Mutating a minibinder against a TerB family protein

The target is a bacterial TerB family tellurite resistance protein, possibly a single domain of it.

Target sequence: MSQQYFSEDEWATLLQTPNMVIMAMTLADKTDPVSFLQETQAAIQIVANEQNRPDLTSDLAKSLTASMKEIDAKDSLQGEQLLLKKQFELLGILQNLKNASEGRKTTLDHFKQVGLILGNKVTAVQAREFKDWILSMARQIAEAVKEGGLFGIGGERISRDESEMLKAIEKALDVKI

Starting binder sequence: SEEFDELAEKFERFLKRALGYEDEFDEDEREEFRKIFRRMYEIFKEENGGSFDDFVDYILSII

Co-folded model of the target and the binder:
């Protein structure tokens, strides 16, 4: 499953999916860049770990990951500077939002577009595998930022707001004509 | 420009505080940080005509 199956606009939409997952799960009630920078640090690492997962089943996720790694390699940035670049890109998205509600709508509209692309271009199995990858990343980010934001706490629970967003993402990805 | 350089110094200081978790930010400081980032991009775009990606690359080169 390669870029050739998709239009340039479709592929560009699919390439934004990890950023939209991070935005969906880390948006606060306000467009506060301090809290946002702190929360996205972990989220970006979780996405990177999921992209390098050896048991990833989705061929589309693998192809997107390869393209993103090629893009990252073009910058010659590594480590902390690459992390900062990704955070600044997300911060650029944040500063154009009026509030967290607008951010949630934007991310859900993105996932609806992804759902439509999948419905038109791939098999039901391929679509399910890719949606499962998206939801896996979203759930892990939700677990990492729950209740106080620090890692390593016992009793892992996702907040009610995060649980509702996970359900909304799944619903958006399953939208039909 | 001199305005951009002054803002970049403030931005770097705020960034180090935020990523180091060293101090709490009050509401005025959070708003100032937001305005600094936005204003730096406005100046960069006006002087260089580049994209947001070009702005990000530039900031990374001077921090």
């Amino acid at each position: 499953m390669s870029q050739q199956y998709f239009s340039e606009d479709e592929w560009a939409t699919l390439l934004q999916t990890p950023n939209m997952v991070i935005m969906a799960m880390t948006l606060a009630d306000k467009t506060d860049p301090v809290s946002f920078l702190q929360e996205t640090q972990a989220a970006i690492q979780i996405v990177a770990n999921e992209q390098n997962r050896p048991d990833l089943t989705s061929d589309l996720a693998k192809s997107l990951t390869a393209s993103m790694k090629e893009i990252d390699a073009k910058d010659s940035l590594q480590g902390e500077q690459l992390l900062l670049k990704k955070q600044f890109e997300l911060l650029g998205i944040l500063q154009n939002l009026k509030n967290a509600s607008e951010g949630r709508k934007t991310t859900l509209d993105h996932f609806k577009q992804v759902g439509l692309i999948l419905g038109n271009k791939v098999t039901a199995v391929q679509a399910r595998e890719f949606k499962d990858w998206i939801l896996s990343m979203a759930r892990q980010i939700a677990e990492a930022v729950k209740e106080g934001g620090l890692f390593g706490i016992g009793g892992e629970r996702i907040s009610r707001d995060e649980s509702e967003m996970l359900k909304a993402i799944e619903k958006a990805l399953d939208v039909k004509i | 420009s001199e305005e951009f350089d002054e803002l970049a110094e403030k931005f770097e200081r705020f960034l180090k505080r935020a990523l180091g978790y060293e101090d709490e930010f009050d509401e005025d400081e959070r708003e100032e940080f937001r305005k600094i980032f936005r204003r730096m991009y406005e100046i960069f775009k006006e002087e260089n005509g580049g994209s947001f990606d070009d702005f990000v690359d530039y900031i990374l080169s001077i921090i």

All structures and binding effects here are model predictions, so experiments might show something different.

The first mutant carries L15Q, and predicted affinity decreases sharply. In the first helix of the binder, Leu15 rests against the target's Leu84 and Phe88. With glutamine there, the model finds no reliable binding arrangement, probably because a polar amide is costly to bury against nonpolar side chains. The starting design remains the parent sequence, the best design so far and the one on which each new mutant is built.

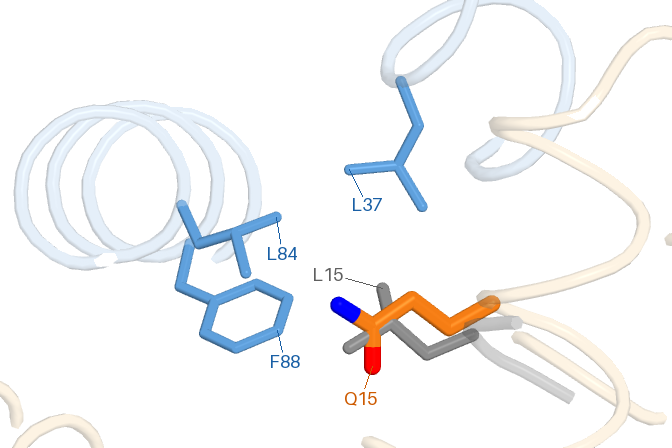
L15Q beside target Leu37, Leu84 and Phe88, with the old side chain in gray, the new one in orange and target residues in blue. Throughout, dashed lines are the polar contacts of just the one model drawn; the discussion ignores those that don't recur across predictions.

With L15K, L19M, F25M and F37I together, computed binding goes down steeply. In the parent sequence, binder Leu19 meets target Leu37, the binder's loop residue Phe25 meets target Val34, and Phe37 in its second helix lies against target Leu91 and Gln95. The mutant cannot be placed with confidence. A charge replacing Leu15 is a plausible cause, given the glutamine result, but the other mutations may contribute.

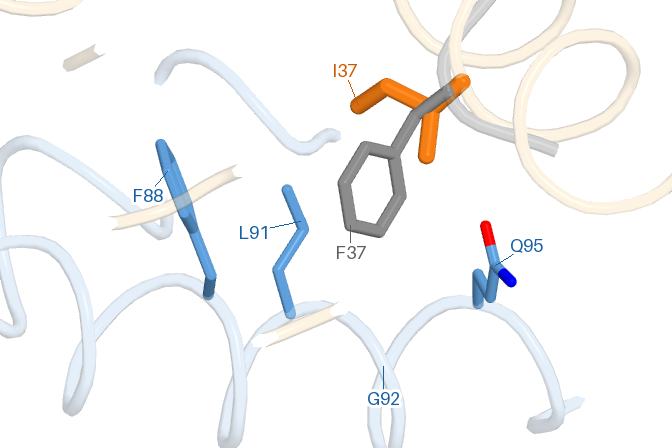
F37I, overlaid on the parent's pose, with target Phe88, Leu91, Gly92 and Gln95.

V56E, in the third helix, makes the binder less likely to bind, by the model. Val56 sits against target Lys85 and Phe88. Glutamate keeps the Phe88 contact and hydrogen bonds to the backbone of target Glu89, but it also brings two negative charges together. That repulsion may explain the result, along with binder Phe52 losing touch with Phe88.

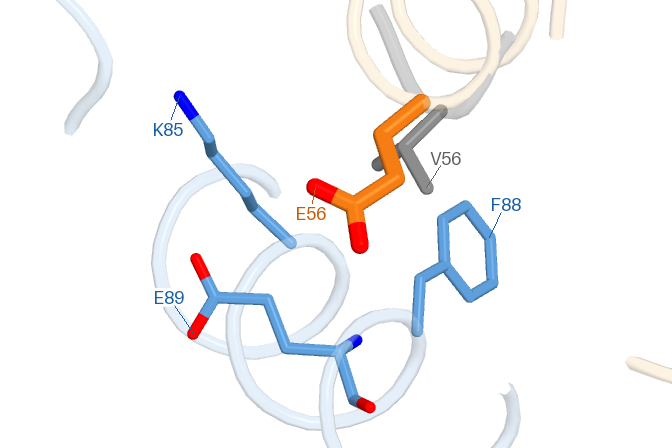
V56E with target Lys85, Phe88 and Glu89.

D57E leaves predicted affinity essentially unchanged. Either acid at this third-helix position forms a salt bridge with target Lys85, whose flexible side chain can presumably accommodate the extra length. The parent sequence keeps Asp57.

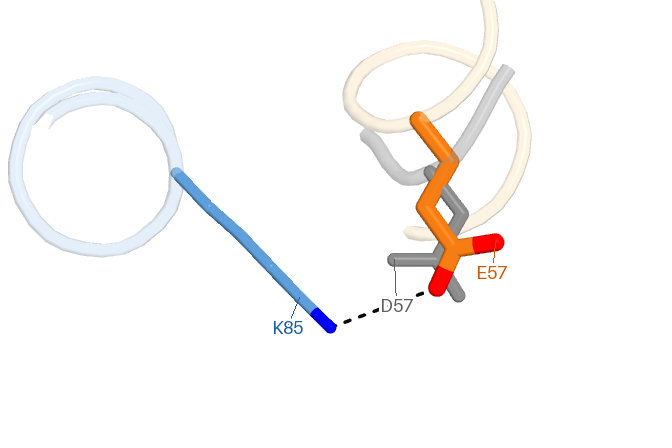
D57E beside target Lys85.

A18L brings a large decrease in predicted affinity. Binder Ala18, in the first helix, hydrogen bonds to target Gln38 through its backbone. Leucine has the same backbone groups, yet the mutant has no dependable placement. Where the main chain comes this close to the target, there may be room for only a small side chain.

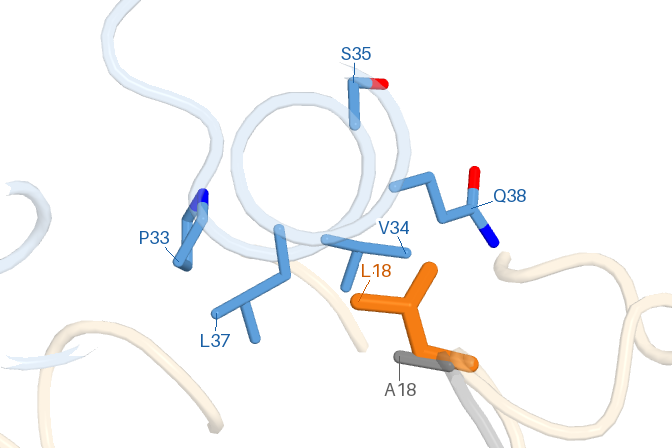
A18L, overlaid on the parent's pose, with target Pro33, Val34, Ser35, Leu37 and Gln38.

The next mutant combines Y21K, E27F, F52E and I59V, and computed binding goes down. Tyr21 in the binder's loop leans on target Gln38 and hydrogen bonds to its backbone, whereas lysine only grazes Gln38 and Gln41. Replacing binder Phe52 trades contact with target Phe88 and Gly92 for a hydrogen bond to Asn96. Binder Val59 still reaches Phe88, and position 27 has no lasting contact before or after. The lost aromatic packing is a reasonable suspect, though no mutation is tested alone.

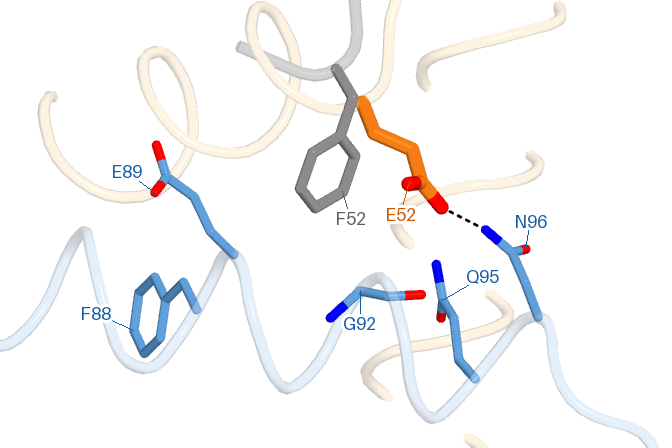
F52E with target Phe88, Glu89, Gly92, Gln95 and Asn96.

With E27W, the design is far less likely to bind, by the model. Neither glutamate nor tryptophan at this second-helix position makes steady contact with the target, yet the binder shifts its position. The contacts do not explain the loss.

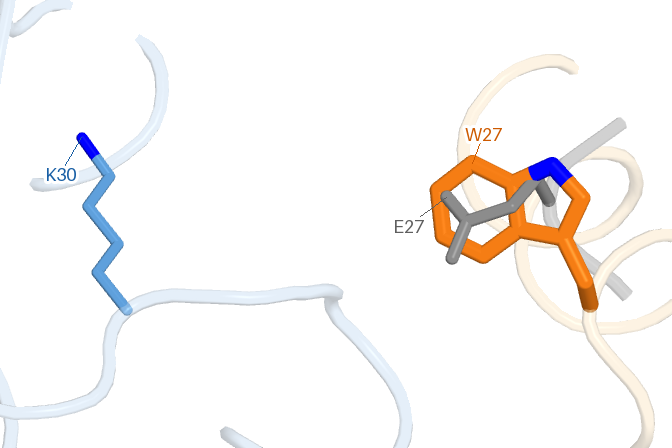
E27W with the target's Lys30.

L19G, Y21R, E27L and Y41H together decrease predicted affinity. Binder positions 19 and 21 let go of target Leu37 and Gln38, while the new Leu27 meets target Asp32 and the new His41 brushes target Gln95. The binder moves, bringing its Ala18 onto target Leu37 and its Phe33 onto target Leu91, but taking its Phe25 off target Val34. The new contacts apparently do not make up for those surrendered.

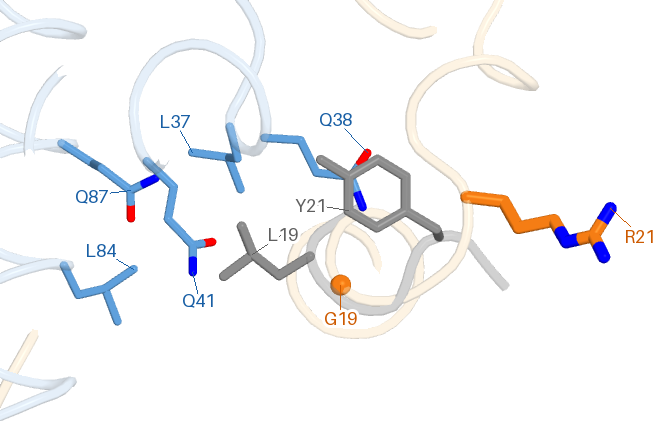
L19G and Y21R with target Leu37, Gln38, Gln41, Leu84 and Gln87.

For Y21W, R34Y, F52K and L60I, computed binding goes down a long way. In the parent sequence, binder Arg34 lies against target Pro33, and binder Leu60 nestles among target Leu77, Leu84, Lys85 and Phe88. The mutant yields no trustworthy complex to compare. Lysine may be a poor substitute for a ring beside Phe88, but that effect cannot be separated from the three changes in shape.

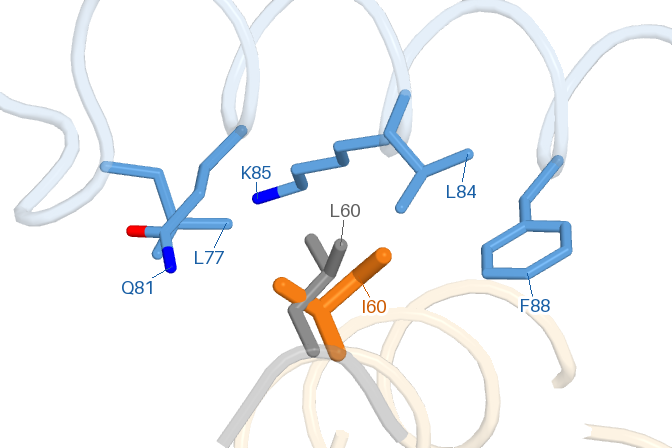
L60I with target Leu77, Gln81, Leu84, Lys85 and Phe88.

A mutant carrying A18N, Y21H, R34V and F37K is much less likely to bind, by the model. The original residues contact target Gln38, Pro33, Leu91 and Gln95, and after their replacement the binder's position is uncertain. Enlarging Ala18 may repeat the difficulty seen with leucine, while lysine at binder position 37 would put a charge beside the target's nonpolar Leu91.

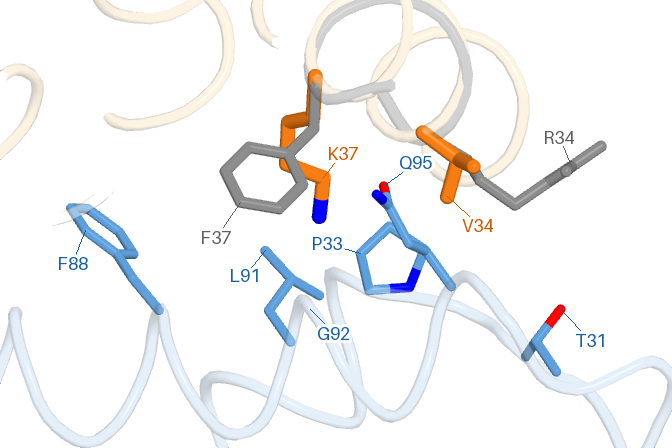
F37K and R34V, overlaid on the parent's pose, with target Pro33, Phe88, Leu91 and Gln95.

When Y21K, R34T, F37H and F52S are combined, predicted affinity decreases greatly. Three aromatic side chains that cover target Gln38, Leu91 and Phe88 give way to more polar ones, and the side chain against target Pro33 is shortened. No convincing complex emerges, plausibly because so much packing surface disappears at once.

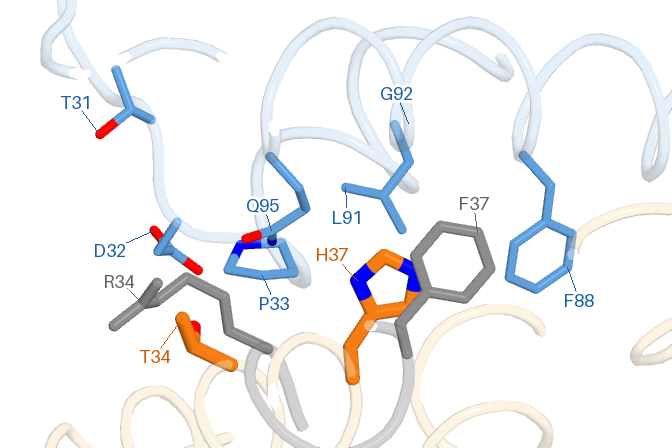
F37H and R34T with target Asp32, Pro33, Phe88, Leu91 and Gln95.

R30K increases predicted affinity. Arg30, in the binder's second helix, forms a salt bridge with target Asp32, touches Val34 and hydrogen bonds to Ser35. Lysine retains only the packing and salt bridge with Asp32. This suggests that the charge pair is the important interaction, although the contacts do not show why lysine does better. The mutant becomes the parent sequence.

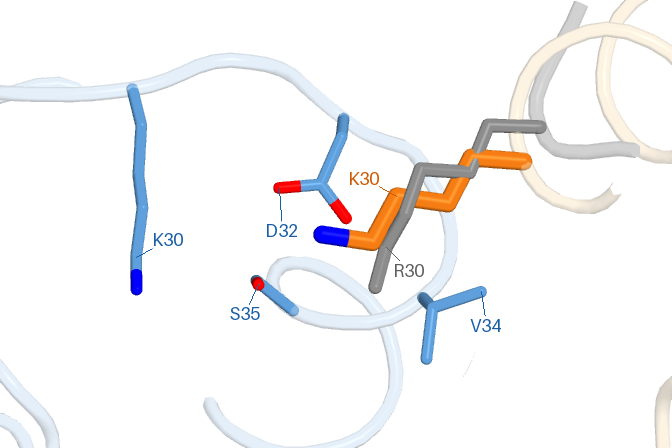
Binder mutation R30K with the target's own Lys30, Asp32, Val34 and Ser35.

Adding F11I, L19T, F25Y and F33L sends computed binding sharply down. Binder Phe11 normally meets target Phe88, and binder Leu19, Phe25 and Phe33 together cover target Pro33, Val34 and Leu37. The mutations shrink these side chains or add hydroxyl groups, and the model no longer settles on a placement. Poorer coverage of nonpolar surface is a likely reason.

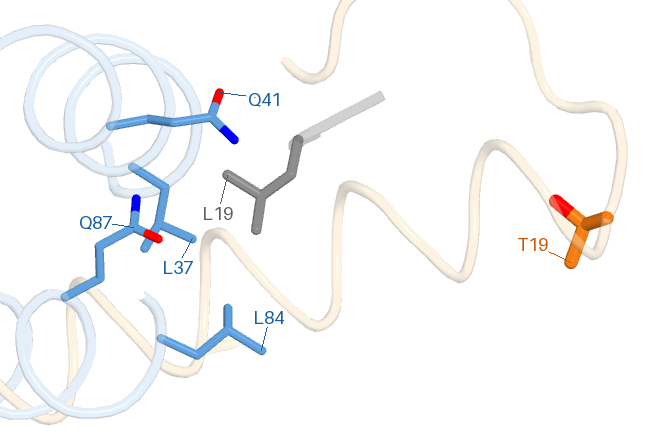
L19T, overlaid on the parent's pose, with target Leu37, Gln41, Leu84 and Gln87.

With R38K, F52M, I59L and L60A, computed binding goes up. In the current parent sequence, binder Arg38 hydrogen bonds to target Gln95, which lysine hardly reaches. Binder Met52 keeps the contact with target Gly92 but not Phe88, while binder Leu59 stays against Phe88. Alanine at position 60 retains target Lys85 and Phe88, giving up Leu84 and a backbone hydrogen bond to Gln81.

Elsewhere, binder Phe37, Val56 and Asp57 gain packing against target Gly92, Glu89 and Lys85, respectively. Binder Asp53 is no longer close to the like-charged Glu89, and binder Ile63 leaves Phe88. Less bulk may let the third helix settle more comfortably, but no single mutation can take the credit. All four are carried forward.

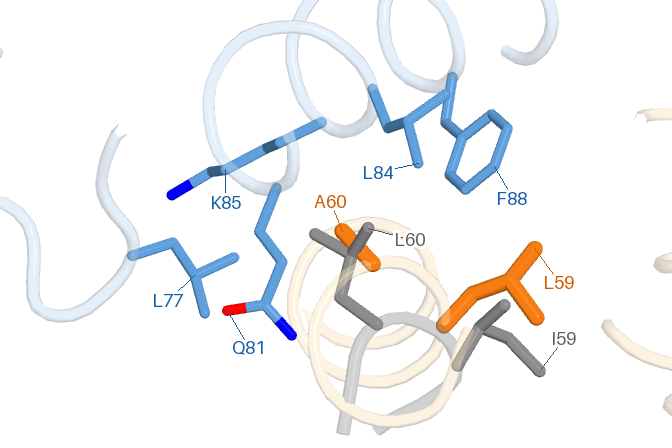
L60A and I59L with target Leu77, Gln81, Leu84, Lys85 and Phe88.

The combination G20S, F33L, D53E and V56A is more likely to bind, by the model. Like the glycine before it, binder Ser20 has no persistent target contact. Binder Leu33 holds target Pro33 but releases Val34 and Leu37, and binder Ala56 keeps target Phe88 and Glu89 but releases Lys85. Binder Glu53 even brings a negative charge near Glu89.

The added contacts lie elsewhere: binder Leu15 reaches target Leu37, binder Phe37 reaches target Phe88, and the backbone of binder Arg34 hydrogen bonds to target Gln95. Smaller side chains may again help their neighbors fit, though the individual effects are unresolved. All four mutations join the parent sequence.

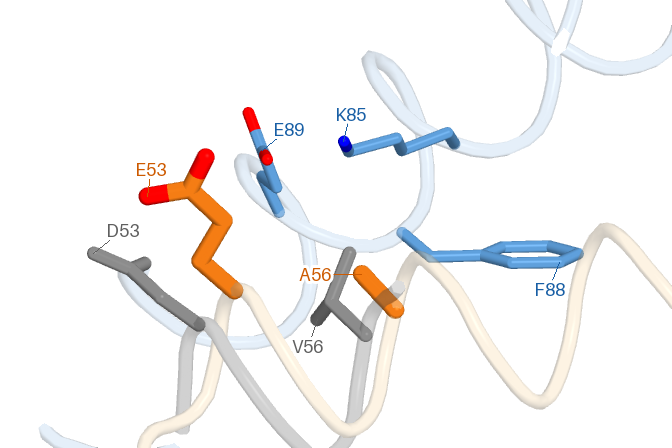
V56A and D53E with target Lys85, Phe88 and Glu89.

After L19A, R34G, F37R and K38V, predicted affinity decreases steeply. Binder Phe37 by now spans target Phe88, Leu91, Gly92 and Gln95, so arginine would bring a charge into a largely nonpolar site. Trimming binder Leu19 and Arg34 removes side chains that meet target Leu37, Gln41 and Pro33, whereas binder Lys38 has little contact to lose. The mutant cannot be positioned reliably, and several of these changes could be responsible.

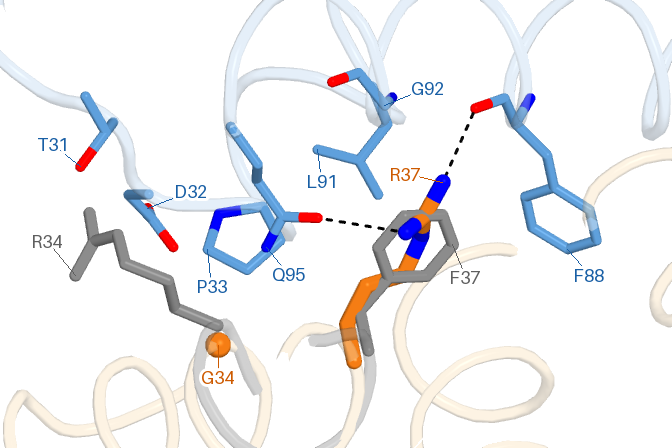
F37R and R34G with target Pro33, Phe88, Leu91, Gly92 and Gln95.

Y21R, D57T, L59F and A60G give a mutant whose computed binding goes far down. Arginine at position 21 loses target Gln38, threonine at 57 forfeits the salt bridge to target Lys85, and glycine at 60 merely skims target Gln81, where alanine in the current parent meets Leu84, Lys85 and Phe88. Binder Phe59 still touches Phe88, but the binder shifts and its Arg34 loses the hydrogen bond to target Gln95. These losses probably add up.

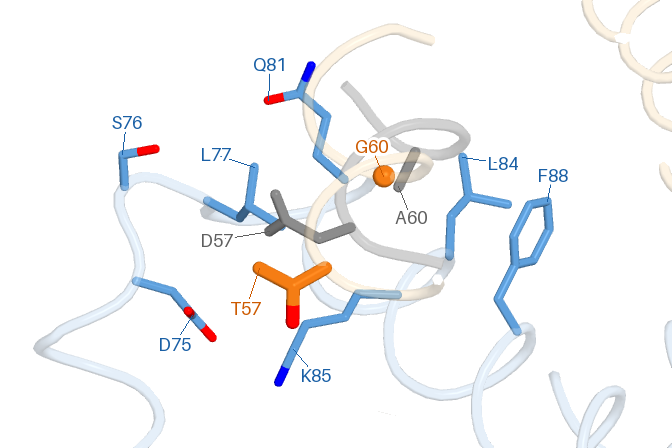
D57T and A60G with target Asp75, Leu77, Gln81, Leu84, Lys85 and Phe88.

F37Q alone makes the design much less likely to bind, by the model. In place of the ring's broad contact with target Phe88, Leu91, Gly92 and Gln95, glutamine makes only glancing contact with Leu84, Gln87 and Phe88. The binder is displaced, separating its Leu19 from target Gln41 and breaking its Arg34 hydrogen bond to target Gln95. This single mutation supports the idea that Phe37 anchors the interface, consistent with the losses in every combination that replaces it.

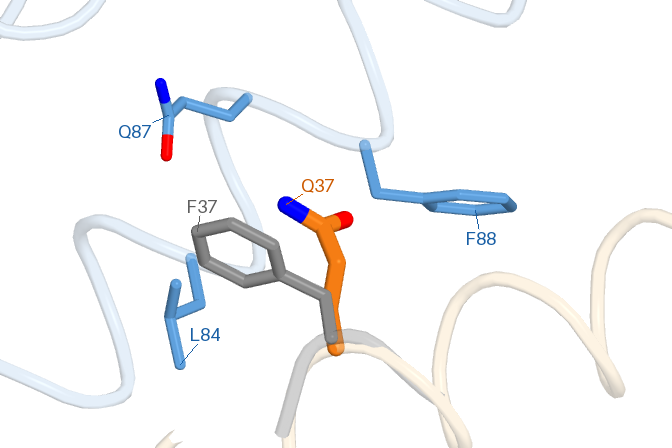
F37Q, with the parent binder overlaid on the new pose, beside target Leu84, Gln87 and Phe88.

With A60M, predicted affinity decreases. Methionine keeps alanine's contacts with target Leu84, Lys85 and Phe88 and adds Leu77 and Gln81. Binder Leu15, Tyr21 and Glu53 also gain contacts. However, binder Phe37 and Ala56 both come off target Phe88, and binder Arg34 loses its hydrogen bond to target Gln95. The longer side chain seems to gain local contact at the expense of the overall fit, and the parent sequence keeps Ala60.

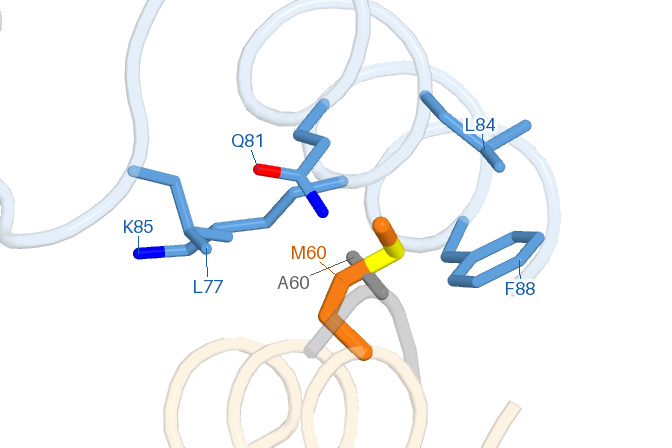
A60M with target Leu77, Gln81, Leu84, Lys85 and Phe88.

The best design overall carries G20S, R30K, F33L, R38K, F52M, D53E, V56A, I59L and L60A. Its predicted affinity is far higher than that of the starting design, and its interface is modelled with confidence.

Final binder sequence: SEEFDELAEKFERFLKRALSYEDEFDEDEKEELRKIFKRMYEIFKEENGGSMEDFADYLASII

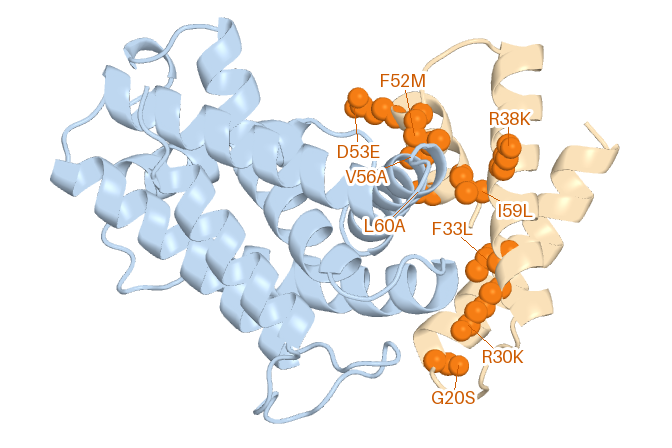
The whole final complex, with the target in pale blue, the binder in pale orange and side chains that differ from the start as orange spheres.

The predictions favor a binder that covers two largely nonpolar patches on this target, one around Leu84, Phe88 and Leu91 and the other around Pro33, Val34 and Leu37. Binder Leu15 and Phe37 have the clearest support, since glutamine at either position sharply lowers computed binding. Binder Phe11, Leu19, Tyr21, Phe25, Leu33, Arg34, Met52 and Leu59 supply the surrounding packing, although these positions are only ever changed in combinations.

Small side chains appear to suit the places where the binder comes close. Alanine is favored over leucine at position 18 and over methionine at 60, and it is part of a favorable combination at 56. Among polar contacts, the favored design pairs binder Lys30 with target Asp32 and an acid at binder position 57 with target Lys85, and its backbone hydrogen bonds to target Gln38 and Gln95.

The predictions argue against polar or charged replacements at binder positions 15 and 37, added bulk at 18 and 60, glutamate at 56 and tryptophan at 27. They favor side chains that let the whole nonpolar face fit against the target, even when a larger one would touch more of it locally.